# Fitting a helical minibinder to a single-stranded DNA-binding protein

The covered surface of the target, a single-stranded DNA-binding protein from Betaproteobacteria, had three parts: the largely hydrophobic face of a C-terminal helix, an adjoining patch of strands, and a loop bearing basic side chains. A 93-residue minibinder lay across them, mainly through helices 1 and 4.

Target sequence: MIVIEVEDKPVTEKPWQRDGRSGISRSQTAYAATYDTETGKLKRYPVETRIRLGQDQAPYAPGVYILSPTSIYVGEFDALAVSPKLIGFEDFMAMVAPVIQQQKKAG

Starting binder sequence: HSPETRRILRTMAEHFRALEEGVAAGSPEAARMFREIAEAAERQDIAEALRLLQRFLDADQRQGGFPGVTREQVDILRVYEQQLVFLLARAQQ

Here is the predicted structure of the unmutated complex.
Amino acid sequence: MIVIEVEDKPVTEKPWQRDGRSGISRSQTAYAATYDTETGKLKRYPVETRIRLGQDQAPYAPGVYILSPTSIYVGEFDALAVSPKLIGFEDFMAMVAPVIQQQKKAG
Amino acid sequence: HSPETRRILRTMAEHFRALEEGVAAGSPEAARMFREIAEAAERQDIAEALRLLQRFLDADQRQGGFPGVTREQVDILRVYEQQLVFLLARAQQ
Repeated sequence: MIVIEVEDKPVTEKPWQRDGRSGISRSQTAYAATYDTETGKLKRYPVETRIRLGQDQAPYAPGVYILSPTSIYVGEFDALAVSPKLIGFEDFMAMVAPVIQQQKKAG
Repeated sequence: HSPETRRILRTMAEHFRALEEGVAAGSPEAARMFREIAEAAERQDIAEALRLLQRFLDADQRQGGFPGVTREQVDILRVYEQQLVFLLARAQQ
């Protein structure tokens, strides 16, 4: 799972038209943690990315998040693909607390 | 540090204290390392917490694990490493 930081920047809105329909694409600027593919180590500098918002989805507040597992799906040509869905990092820590606090799995 | 940062570090410290307690009987070495990370996080010393966590993760990988520390827990700690990198970068601005 990957940590994402959402920046304190305005939502980007871009009009679109396709096949007689139109709408507004909404997205937010964010930064993602990445790993060096050769060493497997966490890179020092996060990389800019965009977080697409659903039509009626409220923007994420600026802050730190984690990429939810529901962000990953099977796309065209049976390829794994990503549609980022973010969980607040404090919510993530609450979700994993039982795993952290488990005391004696050897029993 | 921001209120968000302070809350995150406090919760991490609590989690590292819980890890320390959970492995104390099986791996005194891992318990000591978790205690040191918890203490750094309690002091809000992001850089030291990150350095100590990375030292633990490197040791875990090199020796194939510590008694009483599960792979699932290590996976979570890798996510905590990522978060500390972001918090450190924010603090240095």

All structures and outcomes here came from computed predictions, not from measurements. Each candidate was made from, and compared with, the current lead, initially the starting binder.

## 1. L19→Y and E21→Q

With L19→Y and E21→Q in helix 1, the candidate came out far behind in the prediction. Tyrosine rested on target I100 as leucine had, and position 21 only grazed the target's C-terminal tail in either form. Farther along the helix, binder I8 lost target F89 and M93. The larger ring may have disturbed the seating of the helix, but neither swap was tested alone.

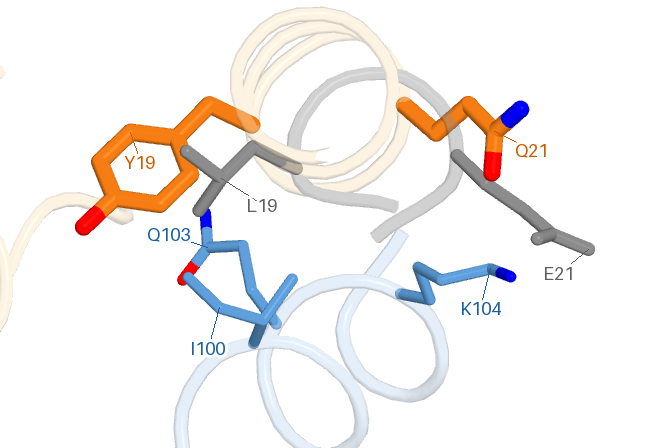
L19→Y and E21→Q beside target I100, Q103 and K104, with old side chains gray, new ones orange and target residues blue. Only one of the repeated predictions is pictured each time, with dashes for its possible hydrogen bonds; the text counts only contacts that most of the models share.

## 2. E4→V and V85→M

Predicted affinity held about level after E4→V in helix 1 and V85→M in helix 4, and the lead stayed. Valine gave up the glutamate's hydrogen bond to the backbone of target V64. Methionine settled against target A33 and L42, where the shorter V85 had hardly reached the surface. These added contacts brought the pair no net advantage.

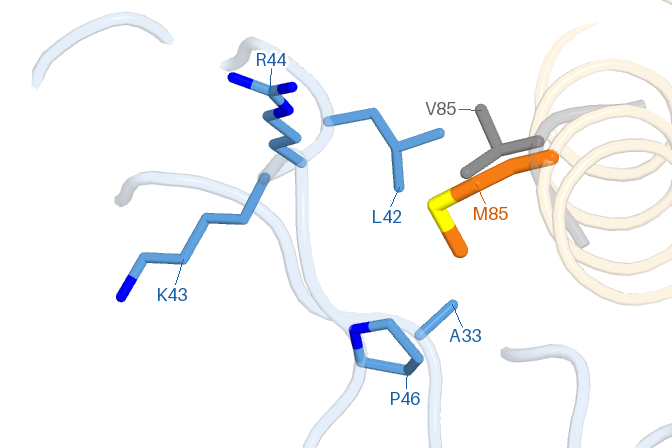
V85→M with target A33, L42, K43, R44 and P46.

## 3. H15→L and Q73→W

The modelled interface deteriorated sharply with H15→L in helix 1 and Q73→W in helix 4. Histidine had lain against target M93, A97 and I100, whereas leucine found no lasting partner. Tryptophan covered target V99, I100 and Q103, trading a hydrogen bond to the V99 backbone for one to Q103. The binder also shifted position, which either swap could have caused.

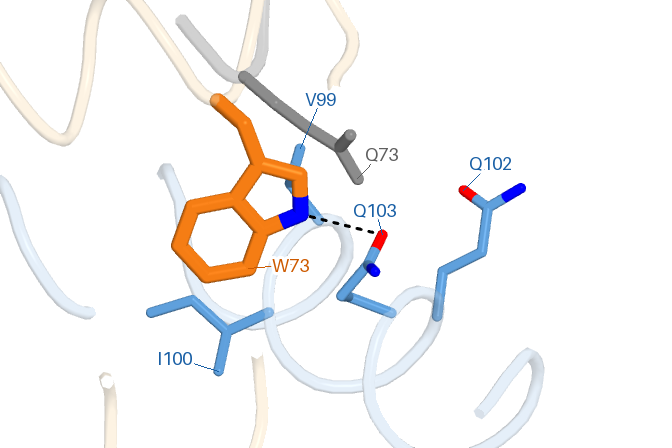
Q73→W with target V99, I100, Q102 and Q103.

## 4. I8→L and Q82→M

Together, I8→L in helix 1 and Q82→M in helix 4 were predicted to diminish binding greatly. Leucine kept target M93 but touched E90 instead of F89. Glutamine had formed hydrogen bonds to target Y35 and the backbone of M1 and V3. Methionine occupied much the same place without them, a plausible cost, although the other swap may have contributed.

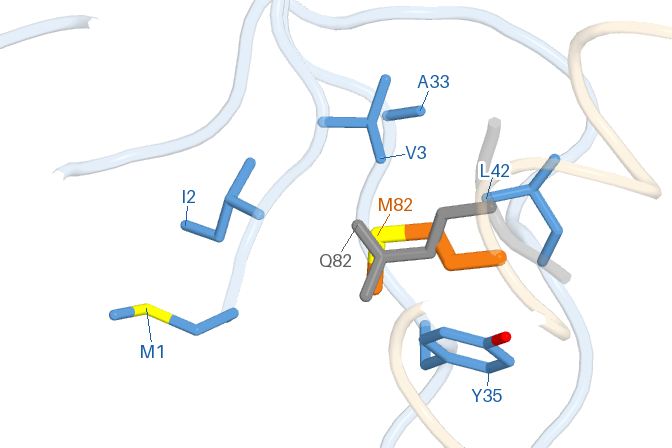
Q82→M among target M1, I2, V3, A33, Y35 and L42.

## 5. V79→T and A89→N

Predicted affinity rose with V79→T and A89→N in helix 4, and this candidate became the current lead. Valine had touched target I66, F89 and F92; the more polar threonine kept only F92. Asparagine formed a hydrogen bond to target R44 where alanine had made no lasting contact, and binder L88 and Q92 engaged that arginine too. A better hold on the loop may explain the gain, but the swaps were not separated.

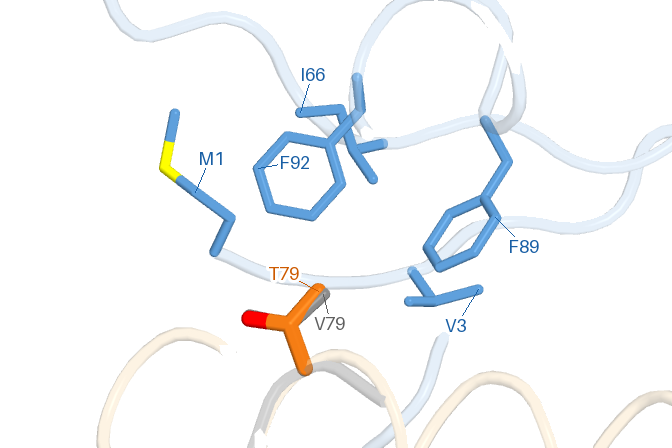
V79→T with target M1, V3, I66, F89 and F92.

## 6. E4→V

On its own, E4→V in helix 1 left the prediction essentially unchanged and was not kept. The hydrogen bond to the backbone of target V64 disappeared, but so did a negative charge close to target E90. Loss and relief may have cancelled, or both may have mattered little.

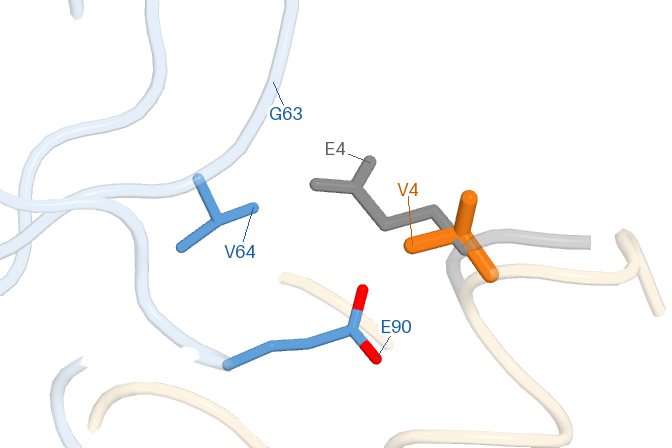
E4→V near target G63, V64 and E90.

## 7. E81→R and N89→Y

The candidate carrying E81→R and N89→Y in helix 4 came out behind in the prediction. Arginine lost the glutamate's contact with target L42 and merely brushed Y35. Tyrosine lay against target Y45 and P46 in place of the hydrogen bond to R44. A salt bridge between binder D58 and target K41 also vanished, suggesting that the pair suited this basic loop less well.

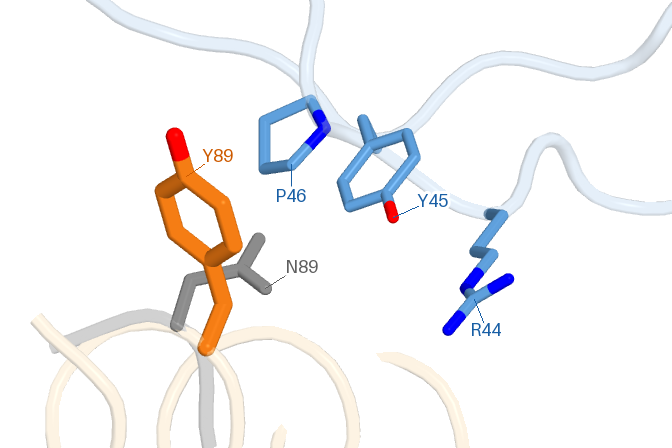
N89→Y beside target R44, Y45 and P46.

## 8. E81→Y and Q82→L

Predicted affinity fell steeply with the adjacent helix 4 swaps E81→Y and Q82→L. Position 81 let go of target L42 and found no replacement. Leucine still touched target V3, Y35 and L42, but its hydrocarbon side chain could supply none of the glutamine's hydrogen bonds. The result echoed candidate 4, again with a second swap clouding the cause.

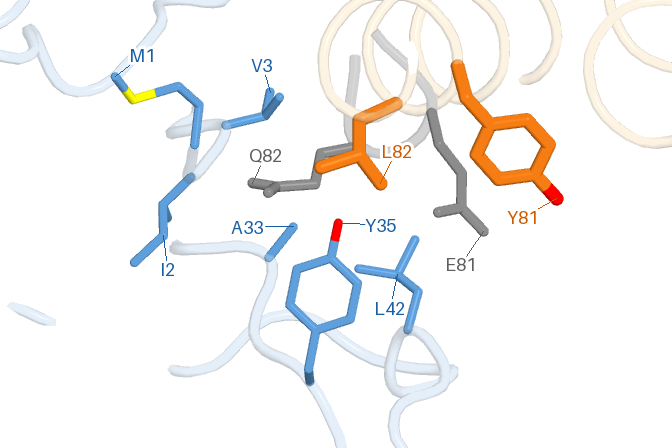
Q82→L and E81→Y with target M1, I2, V3, A33, Y35 and L42.

## 9. Q92→N

Q92→N, near the end of helix 4, came out about even in the prediction and was set aside. The shorter amide only skimmed target R44, to which glutamine had been hydrogen-bonded, and binder L88 lost that arginine as well. These peripheral contacts appeared dispensable.

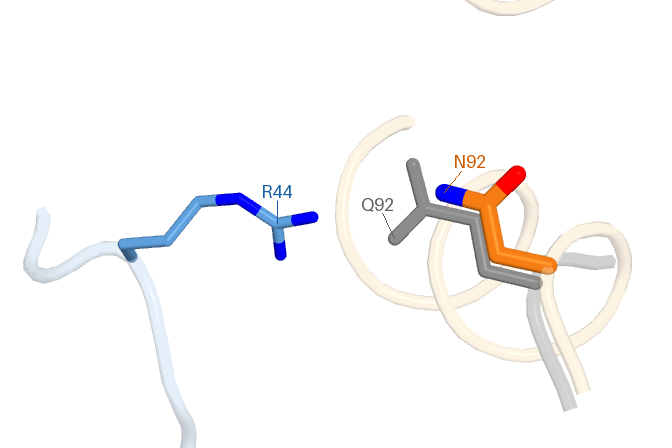
Q92→N next to target R44.

## 10. I76→V

The modelled interface was about as good after I76→V in helix 4, so the lead stood. One carbon smaller, valine retained target V96 and I100 but no longer reached V99. The remaining hydrophobic contact with the target helix seemed sufficient.

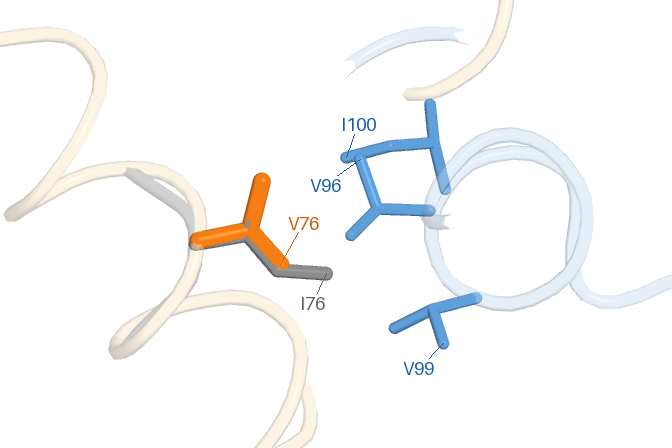
I76→V facing target V96, V99 and I100.

## 11. F86→Y

F86→Y in helix 4 was predicted to diminish binding severely. Phenylalanine had nestled among target V3, E5, Y31, A32, A33 and P46. Tyrosine gained a hydrogen bond to the backbone of target Y31 but lost the close fit against Y31, A32 and A33. The pocket probably could not accept the extra hydroxyl without displacing the ring.

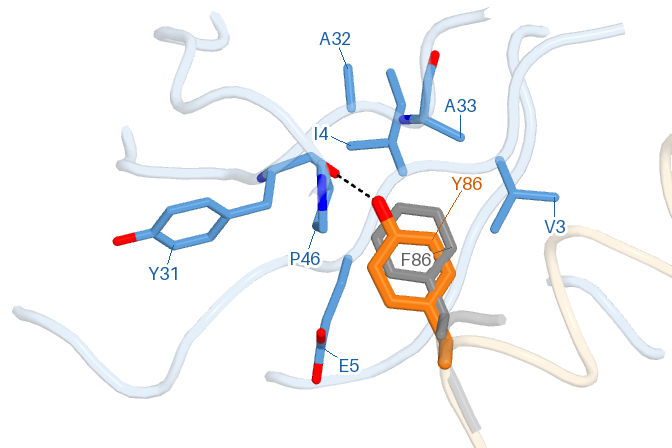
F86→Y among target V3, I4, E5, Y31, A32, A33 and P46.

## 12. E4→R and Q82→E

Predicted affinity scarcely moved with E4→R in helix 1 and Q82→E in helix 4, and neither was adopted. Arginine kept the hydrogen bond to the backbone of target V64 and replaced the repulsion from target E90 with a salt bridge. Glutamate, shaped like glutamine, preserved the packing and the hydrogen bonds to target V3 and Y35, though not to M1. That partial mimicry may have sufficed, unless the new salt bridge masked a cost.

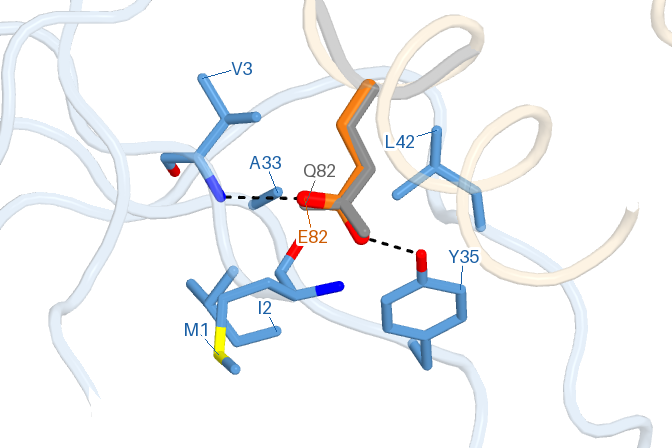
Q82→E with target M1, I2, V3, A33, Y35 and L42.

## 13. R7→W

With R7→W in helix 1, the modelled interface deteriorated. Arginine had both leaned on target E90 and paired with its charge. Tryptophan touched target E90 and M93 but formed no salt bridge, and binder I8 lost M93. The missing charge pair, the displaced packing or both could account for the decline.

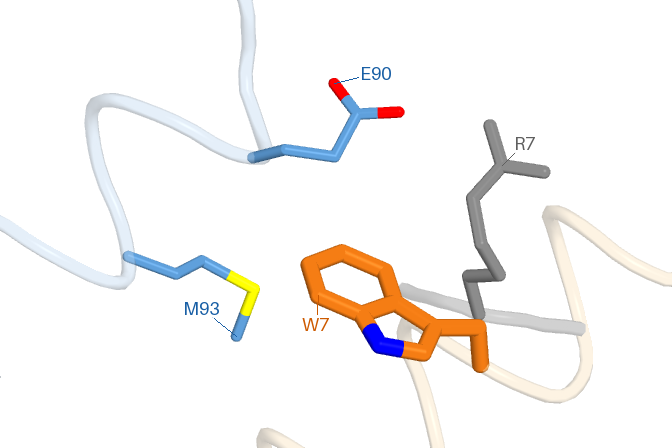
R7→W beside target E90 and M93.

## 14. R90→E

The charge reversal R90→E in helix 4 finished roughly level in the prediction and was not retained. A salt bridge with target E5 gave way to two neighboring negative charges, while binder I8 picked up target E90 and binder V85 reached target L42. The contacts did not readily explain this tolerance.

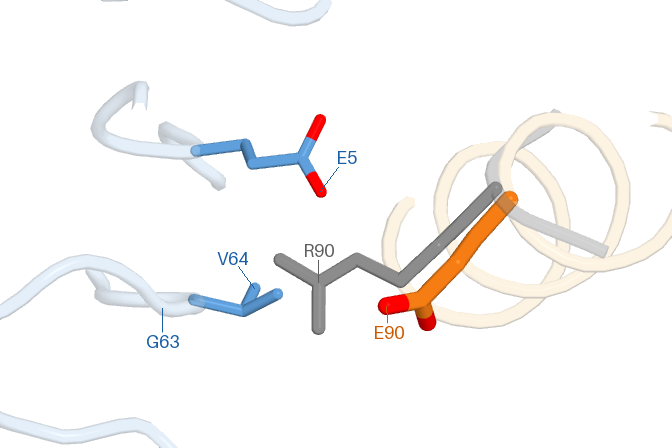
R90→E near target E5, G63 and V64.

## 15. Q82→L

Made alone, Q82→L in helix 4 put the candidate far behind in the prediction. Leucine stayed against target V3, Y35 and L42, but lost A33 and the hydrogen bonds to M1, V3 and Y35. This swap was thus enough for a loss like that of candidate 8. It probably covered polar groups on the target while leaving them without partners.

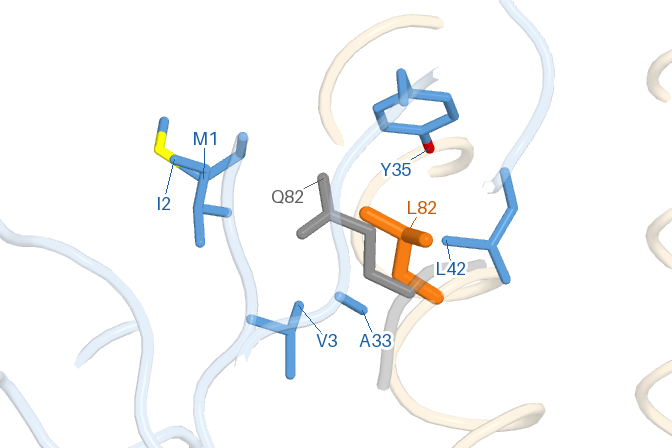
Q82→L among target M1, I2, V3, A33, Y35 and L42.

## 16. Q83→A

Q83→A in helix 4 was predicted to boost binding and was carried into the current lead. Glutamine had touched target V64 and F89, and alanine kept only F89. Nearby, however, binder E4 reached target G63, binder I8 reached target V64, and binder F86 reached target I4. Removing a long polar side chain from this hydrophobic spot may have let its neighbors settle closer.

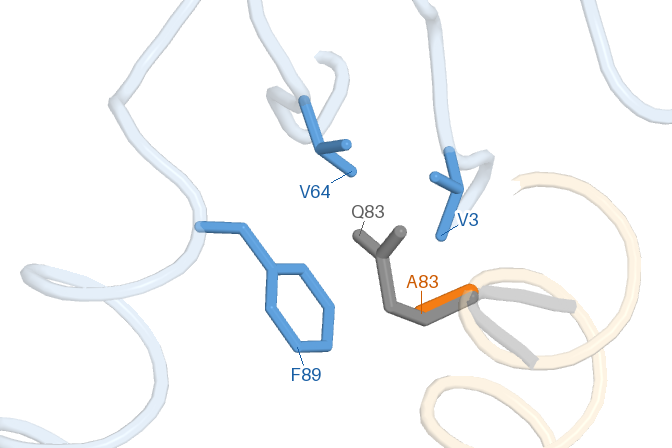
Q83→A with target V3, V64 and F89.

## 17. Y80→F and F86→I

Combining Y80→F and F86→I in helix 4 left predicted affinity about the same, and the lead remained. Phenylalanine kept the tyrosine's contacts with target F89, F92 and M93. Isoleucine held only target E5 and P46, while binder A83 gained target V3 and binder N89 lost its hydrogen bond to target R44. The pocket at binder position 86 seemed to tolerate a smaller nonpolar occupant, although Y80→F may have compensated.

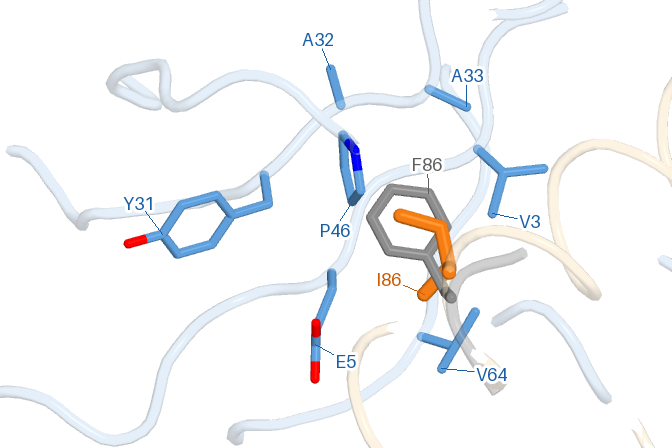
F86→I with target V3, E5, Y31, A32, A33, P46 and V64.

## What this target wanted from a binder

The best design carried V79→T, Q83→A and A89→N. It came out far ahead of the starting binder in the prediction, with a confidently modelled interface.

Final binder sequence: HSPETRRILRTMAEHFRALEEGVAAGSPEAARMFREIAEAAERQDIAEALRLLQRFLDADQRQGGFPGVTREQVDILRTYEQALVFLLNRAQQ

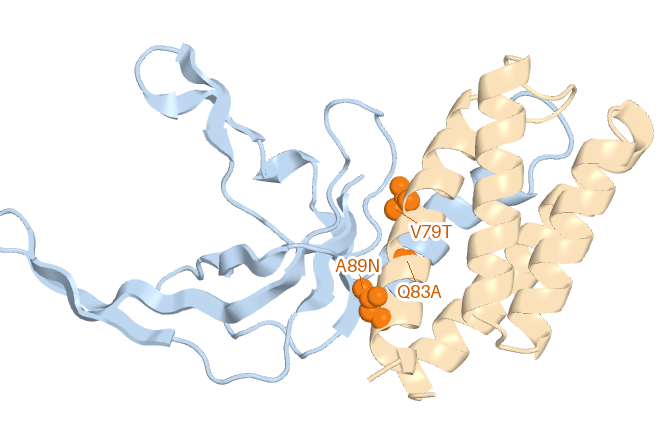
The whole final complex, with the target pale blue, the binder pale orange and side chains that differ from the start as orange spheres.

Over the strands, the predictions favored a hydrogen-bonding side chain at binder position 82, facing target Y35 and the N-terminal backbone. Glutamine served, glutamate was tolerated alongside E4→R, and every candidate with leucine or methionine there fell far behind. They also favored a small alanine at 83 and a nonpolar residue at 86, where phenylalanine fitted and isoleucine was tolerated alongside Y80→F.

Along the target helix, the favored design kept binder I8, H15, I76 and Y80 against the hydrophobic face, with valine acceptable at 76, and paired binder R7 with target E90. Threonine at binder position 79 and asparagine at 89, the latter facing the basic loop, were favored as a pair. Binder positions 4, 90 and 92 accepted the swaps tried.

The clearest things to avoid were leucine at 82, tyrosine at 86 and tryptophan at 7. Overall, the predictions favored a binder that satisfied the target's polar groups around position 82 and met the adjacent hydrophobic surface without crowding it.